Interviewer: Which surface does this antibody Fv cover?

Designer: A patch of an HTH arsR-type domain-containing protein. It takes in the end of one helix and the following loop, a neighbouring pair of strands, and a charged helix near the C-terminus. Every structure and binding effect here is a computer prediction, with nothing measured.

Interviewer: The target sequence is: MTENDTFLTNPRLFEEKANILKALAHPVRLCIVKGLIETGGSNVTNMQNCLDMPQSTISQHIGKLKAFGIIDWQRNGLEIIYSVSDENIKKLIEVLF

The starting design is: VH: QVQLQQSGPRLVRPSQTLSLTCAISGDSINKYGVNWSWIRQSPSRGLEWLGRTNVYNPGRNDYAVSVKSRITVNPDTSRNQFTLQLNSVTPEDTALYYCARRDVLKGGNGLDYWGQGTLVTVSS VL: QSALTQPASVSGSPGQSITISCTGTSSDDLRRHKVSWYQQHPDKAPKVLLYDVSKRPSGVSSRFSGSKSGNTASLTISGLQAEDQADYHCSSFRLVNLYVFGGGTKLTVL

A model of the two together, with the target as the first chain:
Amino acid sequence: MTENDTFLTNPRLFEEKANILKALAHPVRLCIVKGLIETGGSNVTNMQNCLDMPQSTISQHIGKLKAFGIIDWQRNGLEIIYSVSDENIKKLIEVLF
Amino acid sequence: QVQLQQSGPRLVRPSQTLSLTCAISGDSINKYGVNWSWIRQSPSRGLEWLGRTNVYNPGRNDYAVSVKSRITVNPDTSRNQFTLQLNSVTPEDTALYYCARRDVLKGGNGLDYWGQGTLVTVSS
Amino acid sequence: QSALTQPASVSGSPGQSITISCTGTSSDDLRRHKVSWYQQHPDKAPKVLLYDVSKRPSGVSSRFSGSKSGNTASLTISGLQAEDQADYHCSSFRLVNLYVFGGGTKLTVL
Repeated sequence: MTENDTFLTNPRLFEEKANILKALAHPVRLCIVKGLIETGGSNVTNMQNCLDMPQSTISQHIGKLKAFGIIDWQRNGLEIIYSVSDENIKKLIEVLF
Repeated sequence: QVQLQQSGPRLVRPSQTLSLTCAISGDSINKYGVNWSWIRQSPSRGLEWLGRTNVYNPGRNDYAVSVKSRITVNPDTSRNQFTLQLNSVTPEDTALYYCARRDVLKGGNGLDYWGQGTLVTVSS
Repeated sequence: QSALTQPASVSGSPGQSITISCTGTSSDDLRRHKVSWYQQHPDKAPKVLLYDVSKRPSGVSSRFSGSKSGNTASLTISGLQAEDQADYHCSSFRLVNLYVFGGGTKLTVL
């Protein structure tokens, strides 16, 4: 039996989706997410070179995207490589652009 | 000058694994912003993108939905090459297979260098 | 499998201008997608002619131009030459499934 997901029956689901939208509601964070999808992944230094912003600013935006599960990461040698693996995020970005 | 040189068997039996290699000369496989793809071509379906790998994010490849359950693309940085494995092939996998490069930073969405092509026949 | 729609063949005489169309489908709507074009001579690999709708890589003749209007992209070849006789493929770039190609158009130079 499939539960009917309404705000009354599953308010946490709606909170989670709203938080994803809040995390994406910034021009720099949209640019980061779109770029990560297009390249297949990037470190902060390469993002900095493409966005023309201080590394500390890029890192703050990455932190927000990570906290909401929008992007993930893995270590590759001495670097951290960020990427988008959630297909629904990719579809959402594609609809917007 | 950048060249993509393909190798691999031309005949594969149904249910076996198709394996091809694309060796790169004149460029490095581990270049930021560059992705490496496999594409195939048949008279009935034309050109069909199969998947890509990004050396900067190994293990996080993108594959076409049509082959996602059967395909693996692996980079090999020590040999400056990447491979295609396509499992459980049928005669419908008979095609001319190409490898190709995309430079996201310089060439946008274009596949700017292609291998010479390898005709793979799947038959019993 | 969805493919972008291209005419199967077009023809033209030397010196003419010709246009090859590429139309999206319900699953591959071109309005939001970037388009690229490839030239393929017999027994050769495809070669990129245009990317991001209308941009030419270095070394591609200015006789090749591209545009997009709504759900249709167009490749125009001006000053048609005998060596332009080839197959022409359009492709859309997407964030999911990345590339979708058209069925291809055979250009015959009369």

How do we name positions?

Designer: Sequentially along each chain, rather than by an antibody scheme. Binder residues are marked VH or VL, and the rest are the target's. Each step is compared with the parent sequence, the best design so far.

Interviewer: What is the net effect of VH N54D/V55I with VL R32F?

Designer: A large predicted loss in binding. In the parent, VH N54 hydrogen-bonds to the T39 backbone, VH V55 grazes N76, and VL R32 bonds to the V95 backbone and rests against F97. The variant has no reliable placement, and the blame can't be divided.

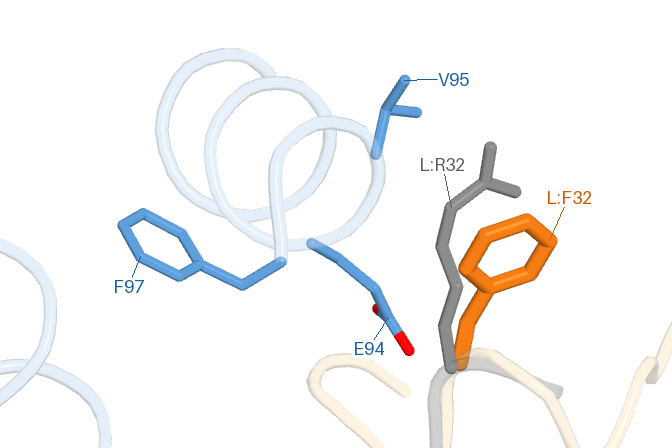
VL R32F overlaid on the parent's pose near E94, V95 and F97, with the old side chain gray, the new one orange and target residues blue. Throughout, dashed lines are the polar contacts of just the one model drawn; a bond that most other predictions lack is treated as absent in the text.

Interviewer: VH R52S/R60L with VL H33Y: keep or toss?

Designer: Toss; predicted binding worsens sharply. VH R52 bonds to the backbone of I37 and E38, VH R60 to D72 and S83, and VL H33 to E94. The new contacts are uncertain, but serine probably lacks the reach, and leucine can't form a salt bridge.

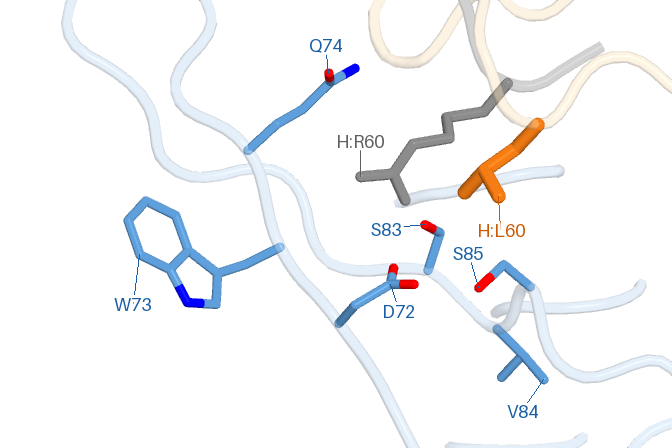
VH R60L overlaid on the parent's pose near target D72, Q74 and S83.

Interviewer: Is VH R60G alone an upgrade?

Designer: No, a predicted downgrade, with no dependable pose. Glycine offers nothing in place of the D72 salt bridge and S83 hydrogen bond, and it may loosen CDR-H2.

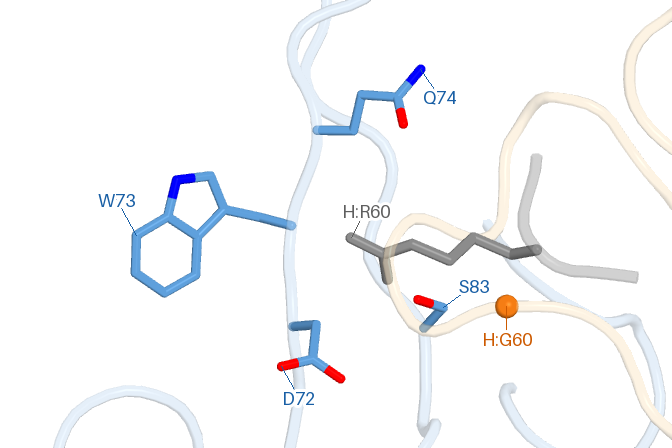
VH R60G beside target D72, Q74 and S83.

Interviewer: Does VH N57Q/R60D tend to improve or spoil binding?

Designer: It's predicted to spoil it badly. VH N57 bonds to Q74, S83 and the G40 backbone while lying against I81. The variant's geometry is unclear, but glutamine may overshoot those partners, and aspartate could repel D72.

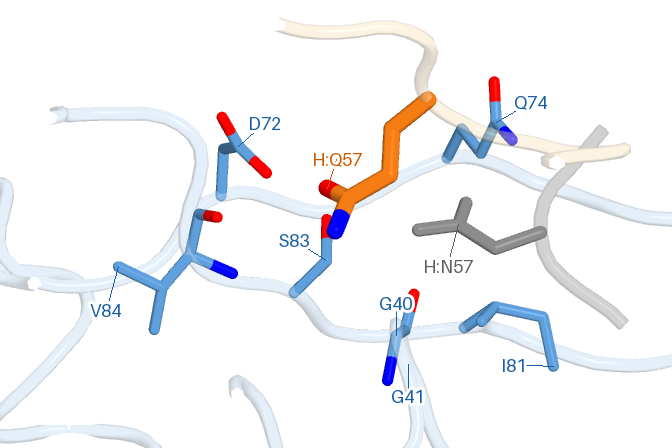
VH N57Q overlaid on the parent's pose among target G40, Q74, I81 and S83.

Interviewer: Is VH N35P an improvement over the parent sequence?

Designer: No, a big predicted setback, without a convincing pose. This CDR-H1 asparagine hydrogen-bonds to the T39 backbone. Proline can't donate that bond and may also distort the antibody's own strand.

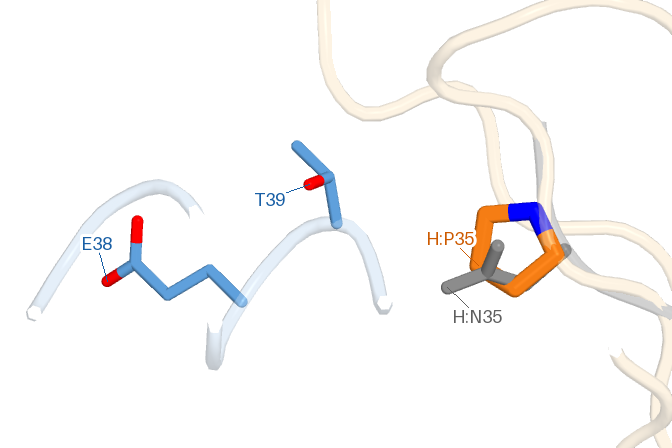
VH N35P overlaid on the parent's pose beside target E38 and T39.

Interviewer: What does VH Y32R do on balance?

Designer: It brings a large computed loss. The tyrosine bonds to S42 and lies against both S42 and N46. The arginine variant can't be placed reliably; perhaps a charge is poorly accommodated on this uncharged patch.

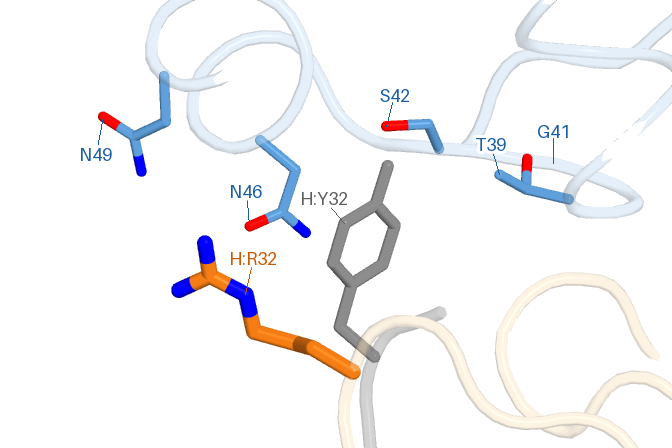
VH Y32R overlaid on the parent's pose near target S42 and N46.

Interviewer: Keep or toss VH N57T with VL F93D?

Designer: Toss; modelled binding worsens, and the pose is uncertain. Threonine may be too short for the asparagine's hydrogen bonds, while aspartate puts a negative charge where VL F93 leans on E38. Either could be responsible.

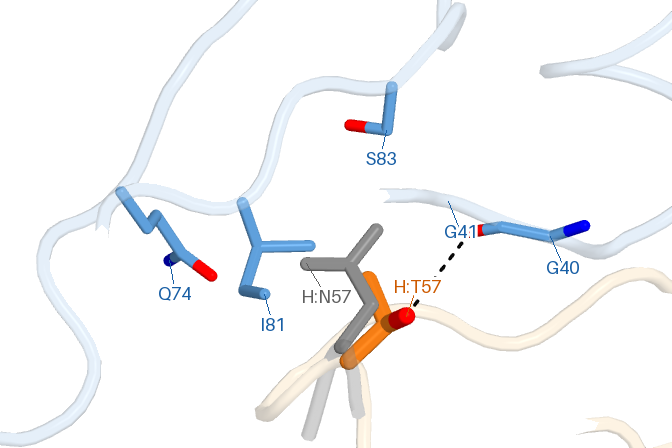
VH N57T among target G40, Q74, I81 and S83.

Interviewer: Is VH Y32M an upgrade?

Designer: Yes, a predicted upgrade, and it becomes the parent sequence. Methionine gives up S42 and N46 and only brushes N43, E79 and I81, while VH N54 settles against G40. A flexible, neutral side chain may let the loops seat better, though such light contacts hardly explain the gain.

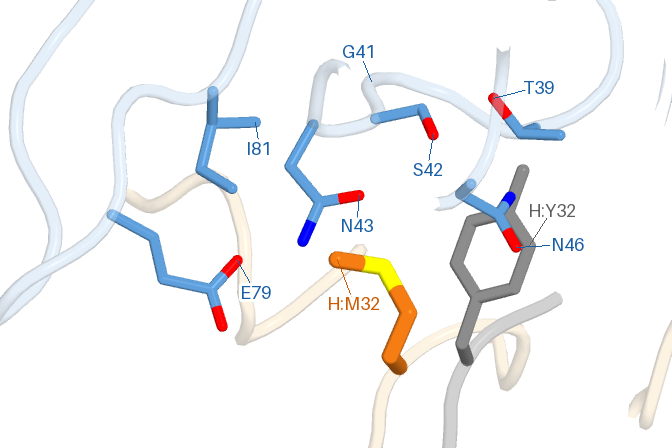
VH Y32M near target S42, N43, N46, E79 and I81.

Interviewer: Does VH N30D with VL H33R/V96L improve or spoil binding?

Designer: It's expected to spoil it severely. In the parent, VH N30 skims N76, VL H33 bonds to E94, and VL V96 nestles against K90 and K91. Leucine might crowd that helix, but with three changes and no trustworthy pose, the cause stays open.

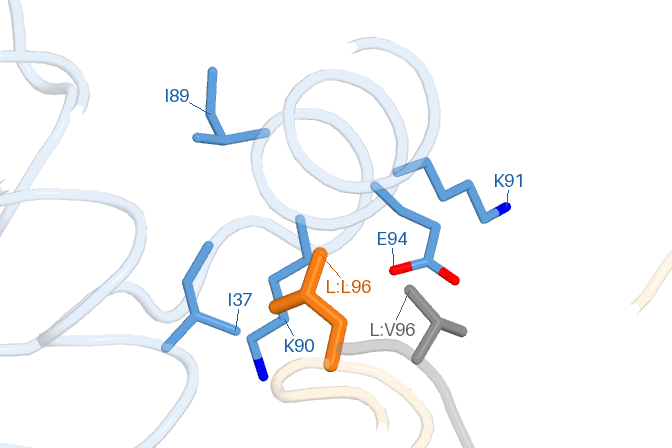
VL V96L overlaid on the parent's pose beside target K90, K91 and E94.

Interviewer: Does VH R60Y/R102E with VL H33R improve on the parent sequence?

Designer: Yes, a predicted improvement, and all three carry forward. VH Y60 trades the arginine's polar bonds for packing against D72, Q74 and S85. VL R33 turns a hydrogen bond with E94 into a salt bridge. VH E102 lets go of the E38 backbone, but VH N109 takes over there, and VL K34 pairs with the E38 side chain. VH D62 also sits clear of the like-charged E87, though packing on G40 and F97 is lost. Better charge matching plausibly helps, but no single change can claim the credit.

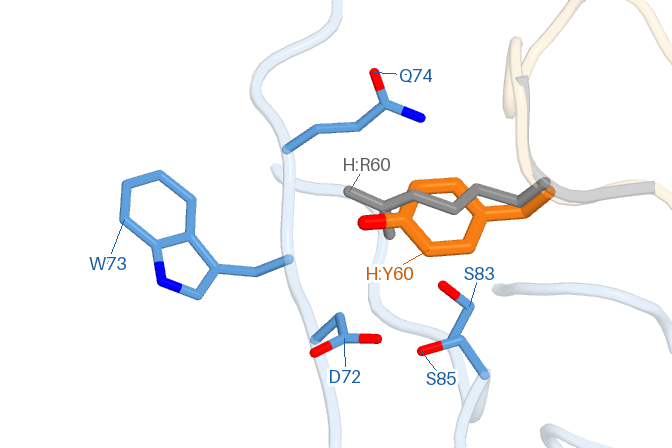
VH R60Y beside target D72, Q74, S83 and S85.

Interviewer: What is the net effect of VH N57Y/E102H with VL F93K?

Designer: A heavy predicted loss, with no settled pose. VH E102 has no lasting target contact to lose. Tyrosine may be too bulky for VH N57's niche among G40, Q74 and I81, and lysine removes the ring resting on E38.

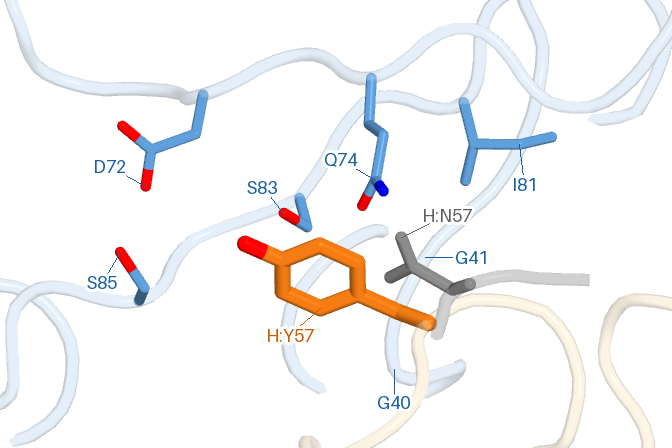
VH N57Y among target G40, Q74 and I81.

Interviewer: VH V104I with VL R32F/V96E: keep or toss?

Designer: Toss; computed binding falls steeply. VH V104 touches T39, VL R32 bonds to the F97 backbone, and VL V96 sits against K90 and K91. Glutamate near lysines looks attractive, but that site may prefer compact nonpolar packing. The variant's placement is unresolved, and the other changes could matter as much.

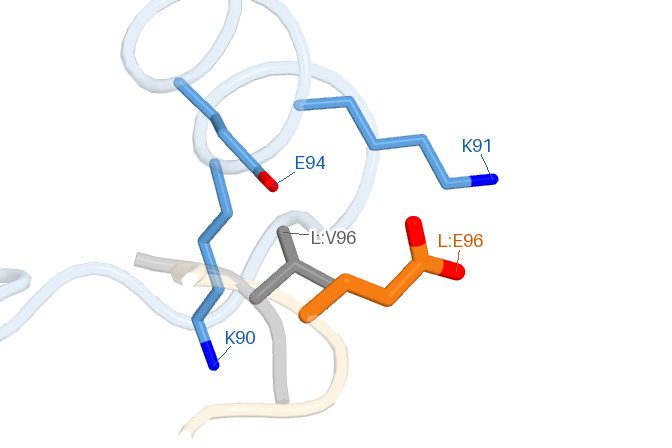
VL V96E beside target K90, K91 and E94.

Interviewer: Is VL D28Y/N97D an upgrade?

Designer: No, a major predicted downgrade. Neither position holds a steady target contact before or after, and VH N54 even gains a bond to the T39 backbone. The contacts don't explain it.

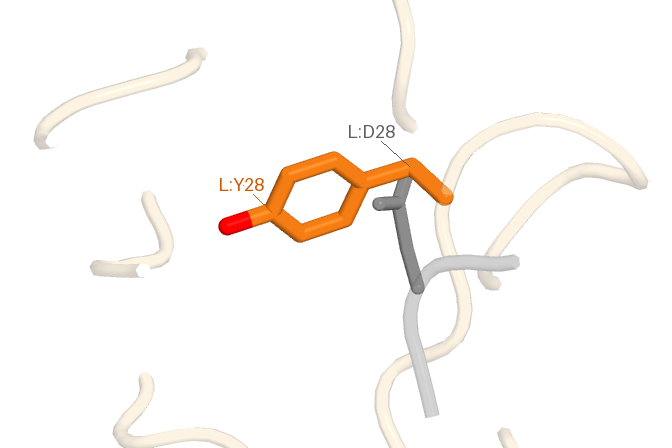
VL D28Y, with no target residue close enough to draw.

Interviewer: Does VL D28Y by itself help or spoil binding?

Designer: It's predicted to spoil it badly, so it suffices for a large loss without VL N97D. Again it doesn't engage the target. The aspartate may help shape CDR-L1, though that is an inference.

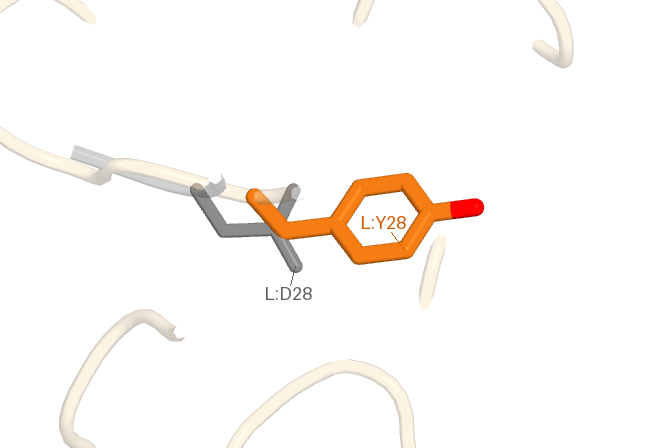
VL D28Y as a single change, with no target residue in drawing range.

Interviewer: Is VH V55G/K106G an improvement over the parent sequence?

Designer: Yes, a modelled improvement, and both changes stay. Neither position engages the target before or after. Nearby, VH M32 meets N46, VH N54 bonds to the T39 backbone, and VH Y56 exchanges a bond with N76 for one with N43, while VH Y60 leaves D72 and Q74. The glycines may free the loops to rearrange.

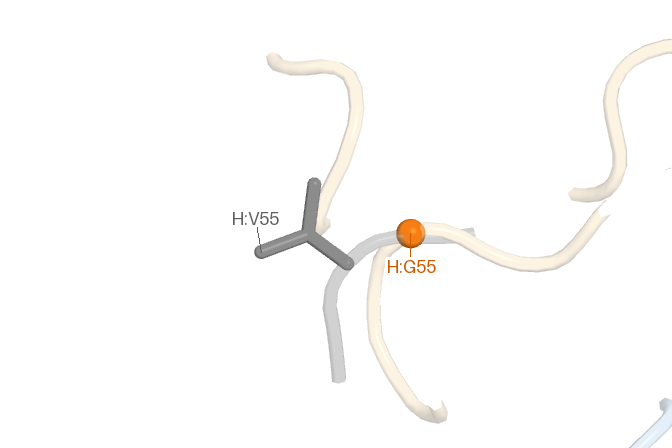
VH V55G, with no target residue near enough to show.

Interviewer: And the net effect of VH V104A?

Designer: A predicted gain, so it is kept. Valine touches E38 and T39, whereas alanine touches only T39. VH Y56 shifts from N43 to the backbone of T39 and G41, VH N54 releases T39, and VH M32 moves from N46 to I81. The smaller side chain probably lets its neighbours fit the target loop better.

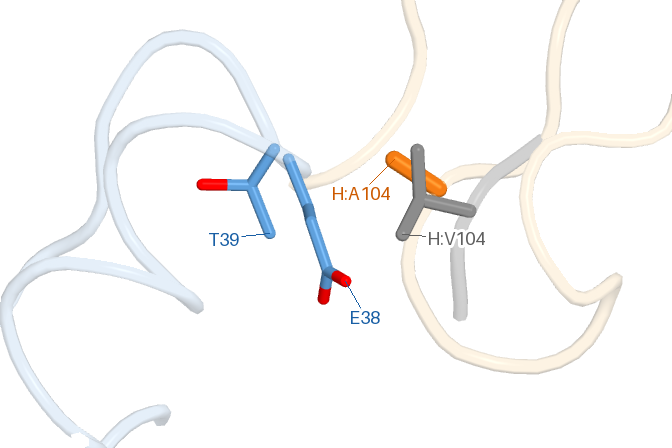
VH V104A beside target E38 and T39.

Interviewer: Which design comes out best overall?

Designer: That one, carrying VH Y32M/V55G/R60Y/R102E/V104A/K106G and VL H33R. It is predicted to bind far better than the start, with a confidently modelled interface.

Its sequence is: VH: QVQLQQSGPRLVRPSQTLSLTCAISGDSINKMGVNWSWIRQSPSRGLEWLGRTNGYNPGYNDYAVSVKSRITVNPDTSRNQFTLQLNSVTPEDTALYYCAREDALGGGNGLDYWGQGTLVTVSS VL: QSALTQPASVSGSPGQSITISCTGTSSDDLRRRKVSWYQQHPDKAPKVLLYDVSKRPSGVSSRFSGSKSGNTASLTISGLQAEDQADYHCSSFRLVNLYVFGGGTKLTVL

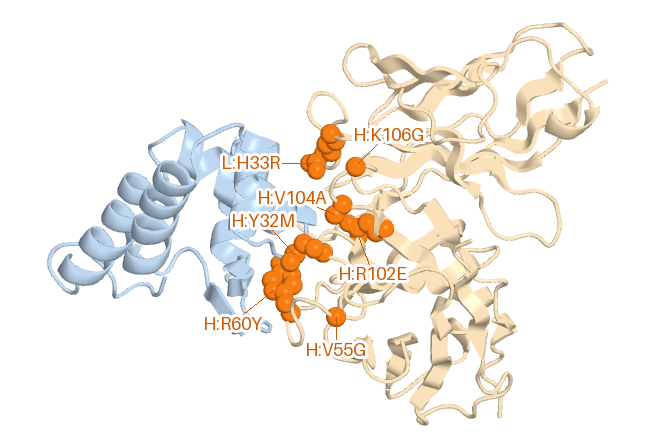
The final complex, with the target pale blue, the binder pale orange and side chains that differ from the start as orange spheres.

Interviewer: So what does this target want from a binder?

Designer: The predictions favor hydrogen-bond donors for the exposed backbone from I37 to G41, supplied by VH N35, VH R52, VH Y56, VH N57 and VH N109. Along the strands, they favor flexible, neutral VH M32 against I81, asparagine at VH 57 reaching Q74, and, alongside its companion changes, aromatic VH Y60 against S83.

Around that, the favored design pairs charges: VL K34 with E38, VL R33 and VL R94 with E94, VH D62 with K90, and VH K68 with E87. Nonpolar VL F93, VL L95 and VL V96 cover the helices. Small residues suit VH 104 and, taken together, VH 55 and 106.

The predictions argue against proline at VH 35, arginine at VH 32, glycine at VH 60 and tyrosine at VL 28. Replacing VH N57, VL R32, VL F93 or VL V96 also fares poorly, but those changes appear only in combinations, so the warning is less certain.